# Fitting a minibinder to a MarR family regulator

How do you bind a surface that is both oily and charged? This site on a putative MarR family transcriptional regulator from Pseudomonadota mixes leucines, methionines and a phenylalanine with arginines and glutamates. A partner has to cover the hydrophobic groups while leaving each charge access to water or a suitable polar neighbor.

The target sequence: MPTHEESLGFLLADVSRLMRRGFEQNISGSTLTLGQARALAHVARNEGCRQVELAEQLEVKPITLARLLDQLEQAGLVERRADPDDRRAYRLYLRHEAEQALGDIRTAGTALLSQAMQGIDETEAAALASALRKMRVNLSSR

The starting minibinder, whose 71 residues engage the target through two helices: GREEIEAKLLRKRILVLEKLAEVAAQLNKIERRKREGASEEEAEEDEAKALELFENYGEAMLDKFYFMMNN

Computed backbone of the complex, before any changes:
């Protein structure tokens, strides 16, 4: 009886690998790197945040975030505005042109979700989410 | 070290799959409630929840992909 290839650990890793490949295929028409897409999506959820706060949320070094933001700003997707309460700080905002890039990311994620969950109904999906949440709690330090 | 990275990756994999399953359950619920005649207010609440869940899934997914690229 095959146990390694059908073990839960193997399935988690294999599904995760296939999801990454699928996402990359779905977004292949975009010019954004994964780091740029992640940063852009975070700015979209946190418009008006300071650059320092974004680096903390993304868990990247300040120099790494600065490079990503320079690239996004040069691409016309993000702008830095002077903080009205602190002239030495900047707050981050989306430019209108970011809507297409964010739409592409959303479309790629939605396509991946539909493909991965094909044949899985509401009850099974809820049970899966519940089980995975319990696993995450069990593996986390409390 | 490498052991710490692998443990972190495992937790990120689990989180992404948890969030994906949550979105799928909500989308199926929306389709079921539409067939059952959900009110306009119920539909708006269902869609708002779906948007929230989808954003959480997207964040987890991109975080995991970025982590893999840099480790």
């Amino acid at each position: 009886m095959p146990t390694h290839e059908e073990s839960l650990g193997f399935l988690l890793a294999d599904v995760s690998r296939l999801m990454r490949r699928g996402f990359e295929q779905n977004i292949s028409g975009s010019t954004l790197t994964l780091g740029q897409a992640r940063a852009l999506a975070h700015v979209a959820r946190n418009e008006g945040c300071r650059q320092v706060e974004l680096a903390e949320q993304l868990e990247v070094k300040p120099i790494t975030l600065a490079r990503l933001l320079d690239q996004l700003e040069q691409a016309g997707l993000v702008e830095r505005r002077a903080d009205p309460d602190d002239r030495r700080a900047y707050r981050l905002y989306l430019r209108h042109e970011a809507e297409q890039a964010l739409g592409d990311i959303r479309t790629a994620g939605t396509a991946l979700l539909s493909q991965a969950m094909q044949g899985i109904d509401e009850t099974e999906a809820a049970a899966l989410a519940s089980a995975l949440r319990k696993m995450r709690v069990n593996l986390s330090s409390r | 070290g490498r052991e710490e990275i692998e443990a972190k990756l495992l937790r990120k994999r689990i989180l992404v799959l948890e969030k994906l399953a949550e979105v799928a359950a909500q989308l199926n619920k929306i389709e079921r409630r539409k067939r059952e005649g959900a009110s306009e207010e119920e539909a708006e609440e269902d869609e708002a929840k779906a948007l929230e869940l989808f954003e959480n899934y997207g964040e987890a997914m991109l975080d995991k992909f970025y982590f893999m690229m840099n480790n």

All structures and binding changes here come from computer modelling, with nothing measured. Each mutant makes one substitution in the baseline, the best design up to that point.

## 1. D63→E

True or false: D63→E costs the binder some of its binding.

Prediction: True, and the loss is large. In the baseline, D63 on binder helix 2 lies against the target's R38 and forms a salt bridge with it. Glutamate keeps the charge but adds a carbon, and the mutant cannot be placed reliably on the target. The pairing may depend on aspartate's shorter reach, and D63 stays.

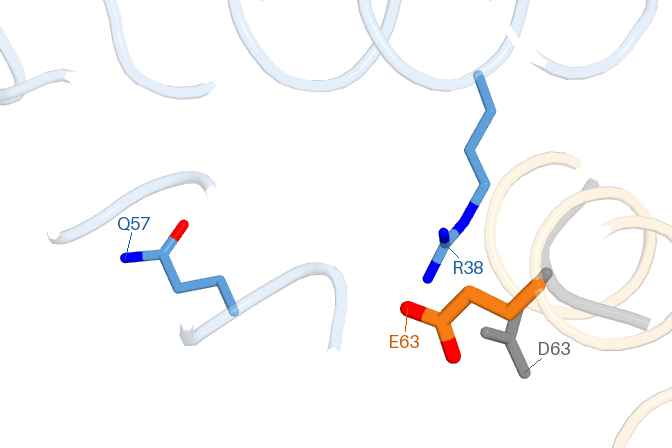
D63→E near target R38 and Q57, with the old side chain in gray, the new one in orange and target residues in blue. Only one of the repeated predictions is pictured each time, with dashes for its possible hydrogen bonds; the text follows the consensus of the predictions, so the two can differ.

## 2. M69→E

What happens to binding if we go with M69→E?

Prediction: It improves. M69, near the end of helix 2, rests on the target's L34, whereas glutamate only grazes target L34 and R20. Elsewhere, binder E55 gains contact with target R45. A charged residue may suit this spot near an arginine, though no salt bridge appears there to explain the gain. E69 joins the baseline.

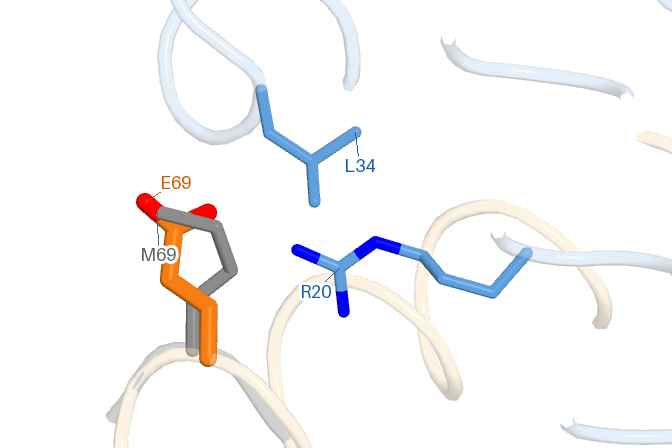
M69→E beside target R20 and L34.

## 3. I14→F

Is the I14→F mutant a stronger binder than the baseline?

Prediction: No, weaker. I14 on helix 1 fits against target L132, M135 and R136. Phenylalanine keeps M135 but trades the others for target L12 and L139, and binder L15 also loses touch with R136. The ring seems to fit this patch less well than the compact, branched isoleucine, which stays.

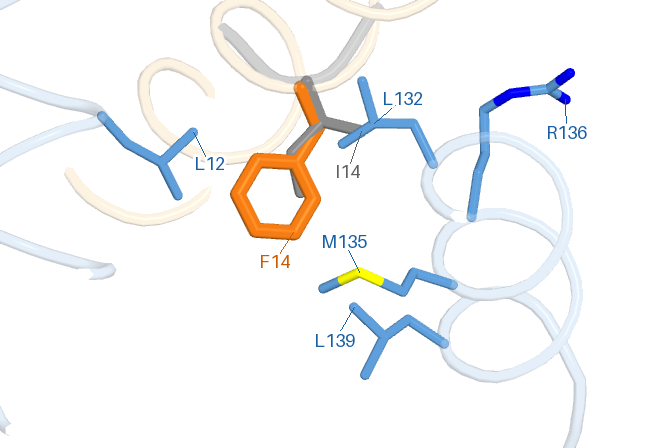
I14→F among target L12, L132, M135, R136 and L139.

## 4. L62→Y

Does the binder hold the target better with L62→Y?

Prediction: No, far worse. L62 on helix 2 nestles against target F23 and R38. With tyrosine, no convincing bound arrangement emerges. Its larger ring and polar hydroxyl may be hard to accommodate where leucine fits, and the baseline keeps L62.

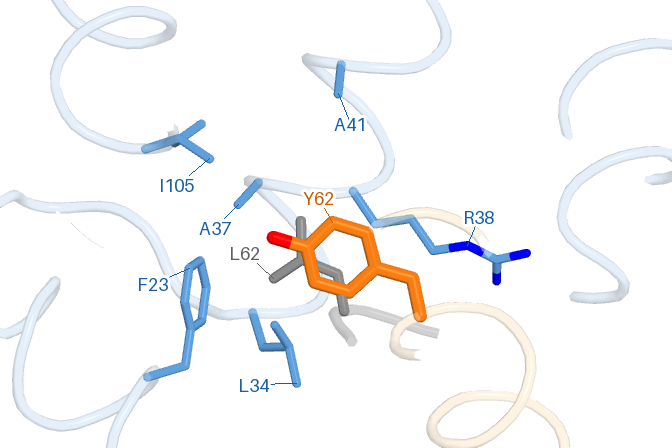
L62→Y with target F23, L34, A37, R38, A41 and I105.

## 5. F65→M

In what direction, if any, does F65→M move binding?

Prediction: Sharply downward. F65 on helix 2 touches target M19, R20, F23 and L34, and makes a backbone hydrogen bond to R20. Methionine reaches target E24 but gives up M19 and that bond. Binder M61 picks up M19, while binder E55 loses its backbone hydrogen bond to target R45. A flexible chain probably fills this space less well than a broad ring. F65 stays.

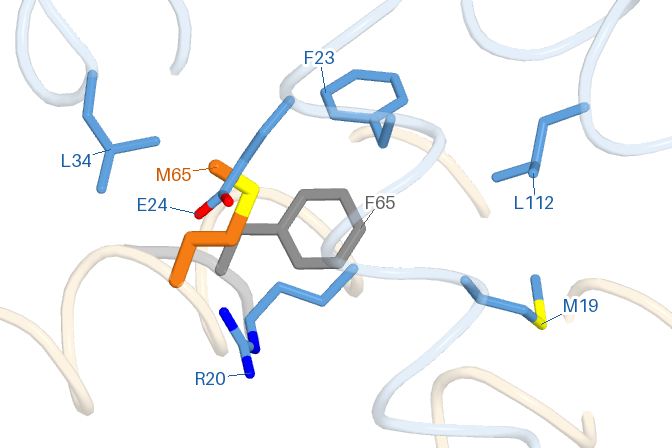
F65→M among target M19, R20, F23, E24, L34 and L112.

## 6. R32→D

What's the binding outcome of R32→D?

Prediction: A large reduction. R32 on helix 1 forms a salt bridge with the target's E122. Aspartate is shorter and reverses the charge, plausibly turning attraction into repulsion, although the mutant's placement is too uncertain to show this. The baseline keeps R32.

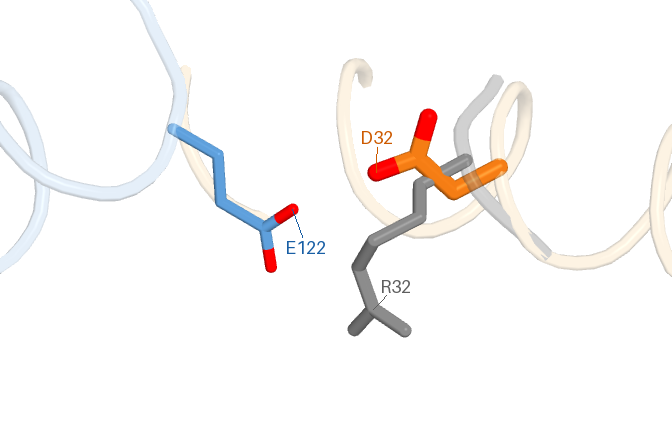
R32→D near target E122.

## 7. N56→W

True or false: N56→W weakens the binder's hold on the target.

Prediction: True, by a wide margin. N56 on helix 2 hydrogen-bonds to target R45, and the tryptophan mutant yields no trustworthy complex. Replacing a small amide with a bulky ring likely removes that bond and may crowd the arginine. N56 stays.

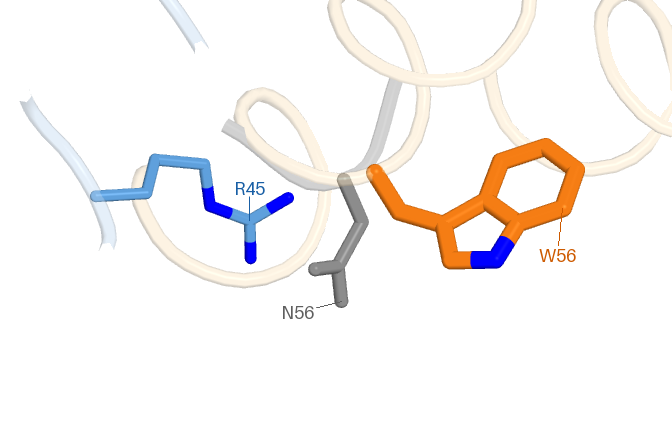
N56→W near target R45, with the mutant laid onto the baseline's pose.

## 8. A25→L

What happens to binding with A25→L?

Prediction: It gets much weaker. A25 on helix 1 meets target A125 and A126, and such small side chains let helices approach closely. The mutant has no dependable docked position, perhaps because leucine props the helices apart. Alanine is retained.

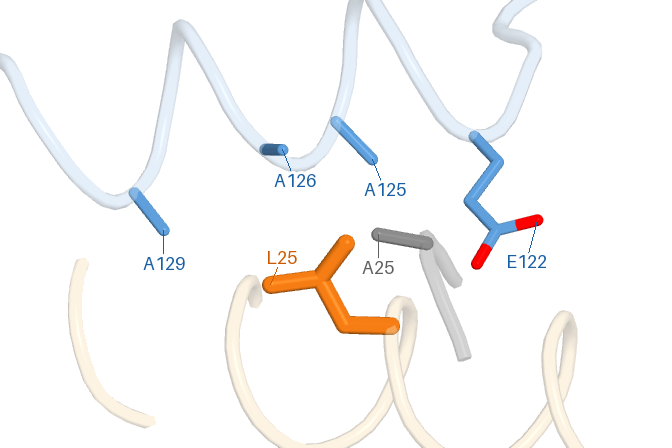
A25→L with target E122, A125, A126 and A129.

## 9. V16→F

Is the V16→F mutant a stronger binder than the baseline?

Prediction: Yes, much stronger. V16 on helix 1 hardly reaches target M19, while phenylalanine settles against it. Binder R13, E18 and F65 also gain contacts with target L12, L132 and L112, respectively, although binder E55 loses its packing against target R45. Aromatic rings pair well with methionine, and this one probably fills space that valine leaves open. F16 joins E69 in the baseline.

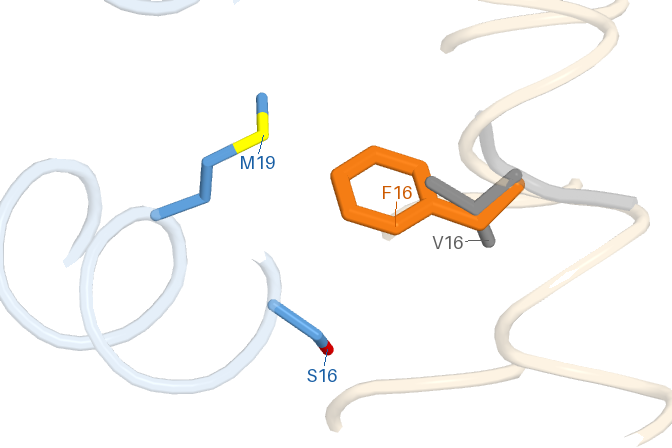
V16→F beside target S16 and M19.

## 10. V23→L

Does the binder hold the target better with V23→L?

Prediction: No, about the same. Either side chain at this helix 1 position contacts target L113, so the extra carbon appears to add little. A new hydrogen bond from binder K64 to the backbone of target S16 brings no clear benefit. V23 stays.

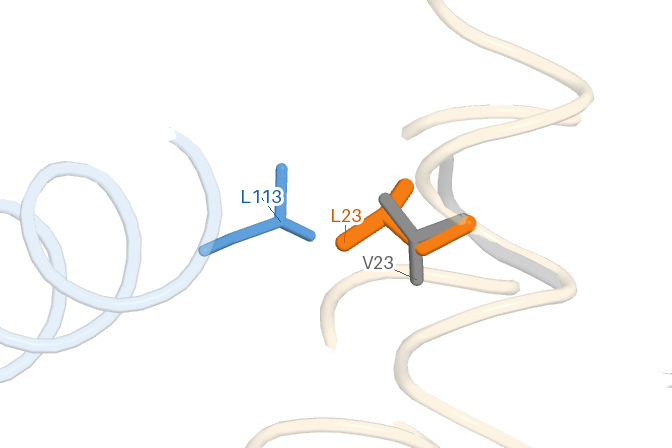
V23→L next to target L113.

## 11. L51→E

In what direction, if any, does L51→E move binding?

Prediction: It stays about where it is. L51 on helix 2 has no consistent contact with the target. Glutamate forms a salt bridge to target R106, but the bridge between binder E55 and target R45 disappears. The two changes may cancel, and the baseline keeps L51.

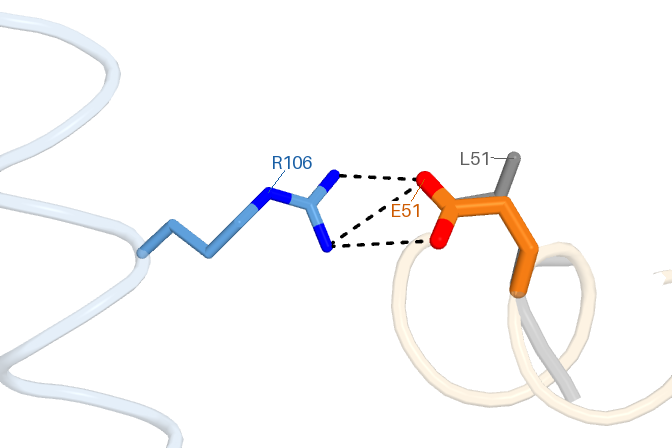
L51→E near target R106.

## 12. G58→L

What's the binding outcome of G58→L?

Prediction: An improvement. G58 on helix 2 makes no lasting target contact, whereas leucine lies against target R106. Binder E55 shifts its salt bridge from target R45 to R106 while packing against R45, and binder F54 reaches target L113. Binder E18 and M61 lose contact with target L132 and G109, respectively. The gain may reflect both the new packing and leucine's greater preference for a helix. L58 is carried forward.

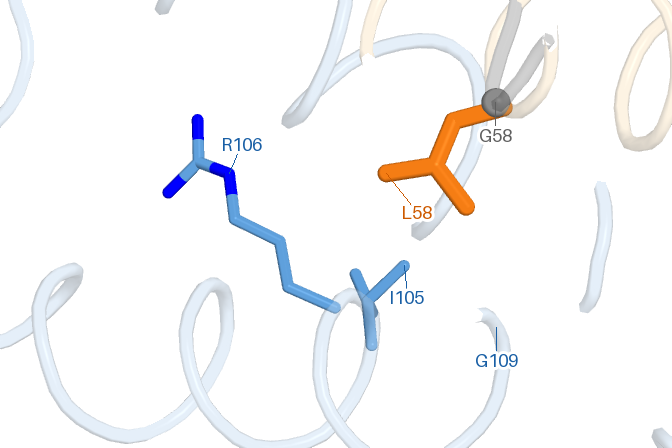
G58→L with target I105, R106 and G109.

## 13. L20→M

True or false: L20→M costs the binder some binding.

Prediction: False; binding holds roughly level. L20 on helix 1 contacts target M19, L113 and M117. Methionine keeps these and adds target A116. Binder E18 regains target L132, while binder F54 loses L113. Both hydrophobic chains seem to suit the patch, and L20 stays.

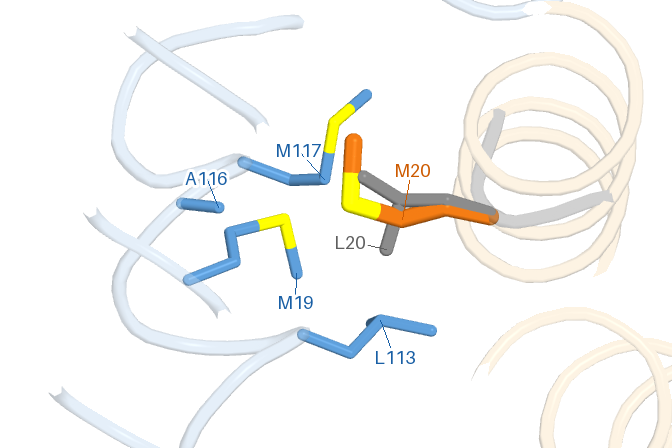
L20→M among target M19, L113, A116 and M117.

## 14. L27→M

What happens to binding if we choose L27→M?

Prediction: It is roughly unchanged. L27 on helix 1 just brushes target L113. Methionine makes fuller contact, but apparently too little to matter. The baseline keeps L27.

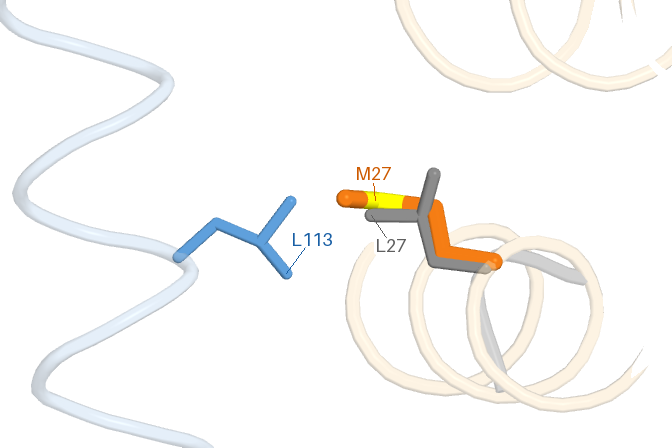
L27→M beside target L113.

## 15. K29→R

Is the K29→R mutant a stronger binder than the baseline?

Prediction: No, about equivalent. At this helix 1 position, lysine and arginine both rest against target E122. With the same charge and the same partner, they seem interchangeable here. K29 stays.

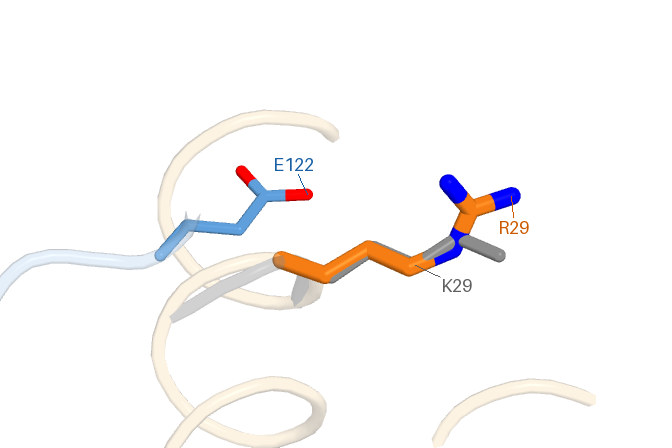
K29→R next to target E122.

## 16. F54→T

Does the binder hold the target better with F54→T?

Prediction: No, about the same. F54 on helix 2 covers target R106, G109, T110 and L113, while threonine only skims R106 and T110. However, binder L58 and M61 now meet G109, and binder L62 meets target A37. These neighbors may compensate for the missing ring. The baseline keeps F54.

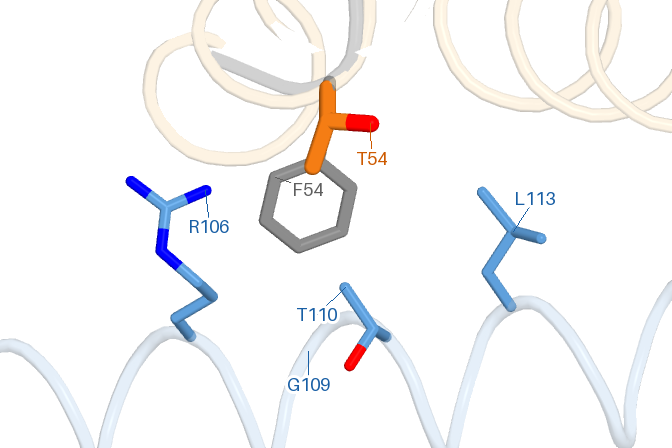
F54→T with target R106, G109, T110 and L113.

## What this target wants from a binder

The best design overall is mutant 12, which combines M69→E, V16→F and G58→L. It is predicted to bind far better than the start, and its interface is modelled with confidence.

Its sequence: GREEIEAKLLRKRILFLEKLAEVAAQLNKIERRKREGASEEEAEEDEAKALELFENYLEAMLDKFYFMENN

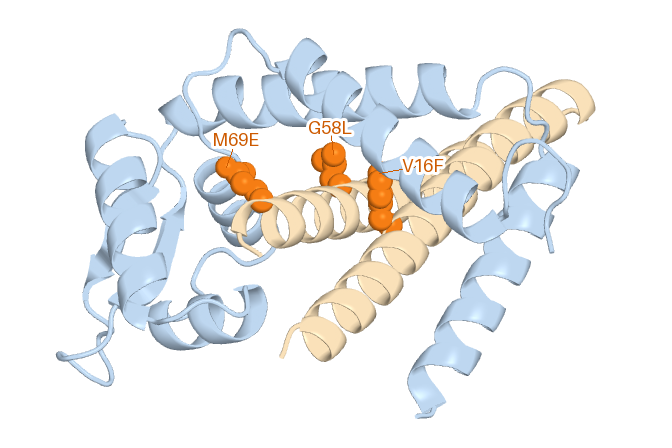
The final complex, with the target in pale blue, the binder in pale orange and the substituted side chains F16, L58 and E69 as orange spheres.

The predictions favor hydrophobic side chains matched to the available space. Binder positions 16 and 65 do best with phenylalanine, near target M19, and position 58 benefits from leucine against target R106. Isoleucine at binder position 14, alanine at 25 and leucine at 62 each beat the larger replacement tried.

Among the polar positions, the predictions favor binder R32 opposite target E122, binder N56 at target R45, and the short acid of binder D63 at target R38. Glutamate is preferred to methionine at binder position 69, for reasons that are less clear.

Binder positions 20, 23, 27, 29, 51 and 54 tolerate the substitutions tried, with no clear predicted gain even where contacts are added. The changes to avoid, on these predictions, are extra bulk at 14, 25, 56 or 62, a longer acid at 63, a reversed charge at 32 and loss of the ring at 65.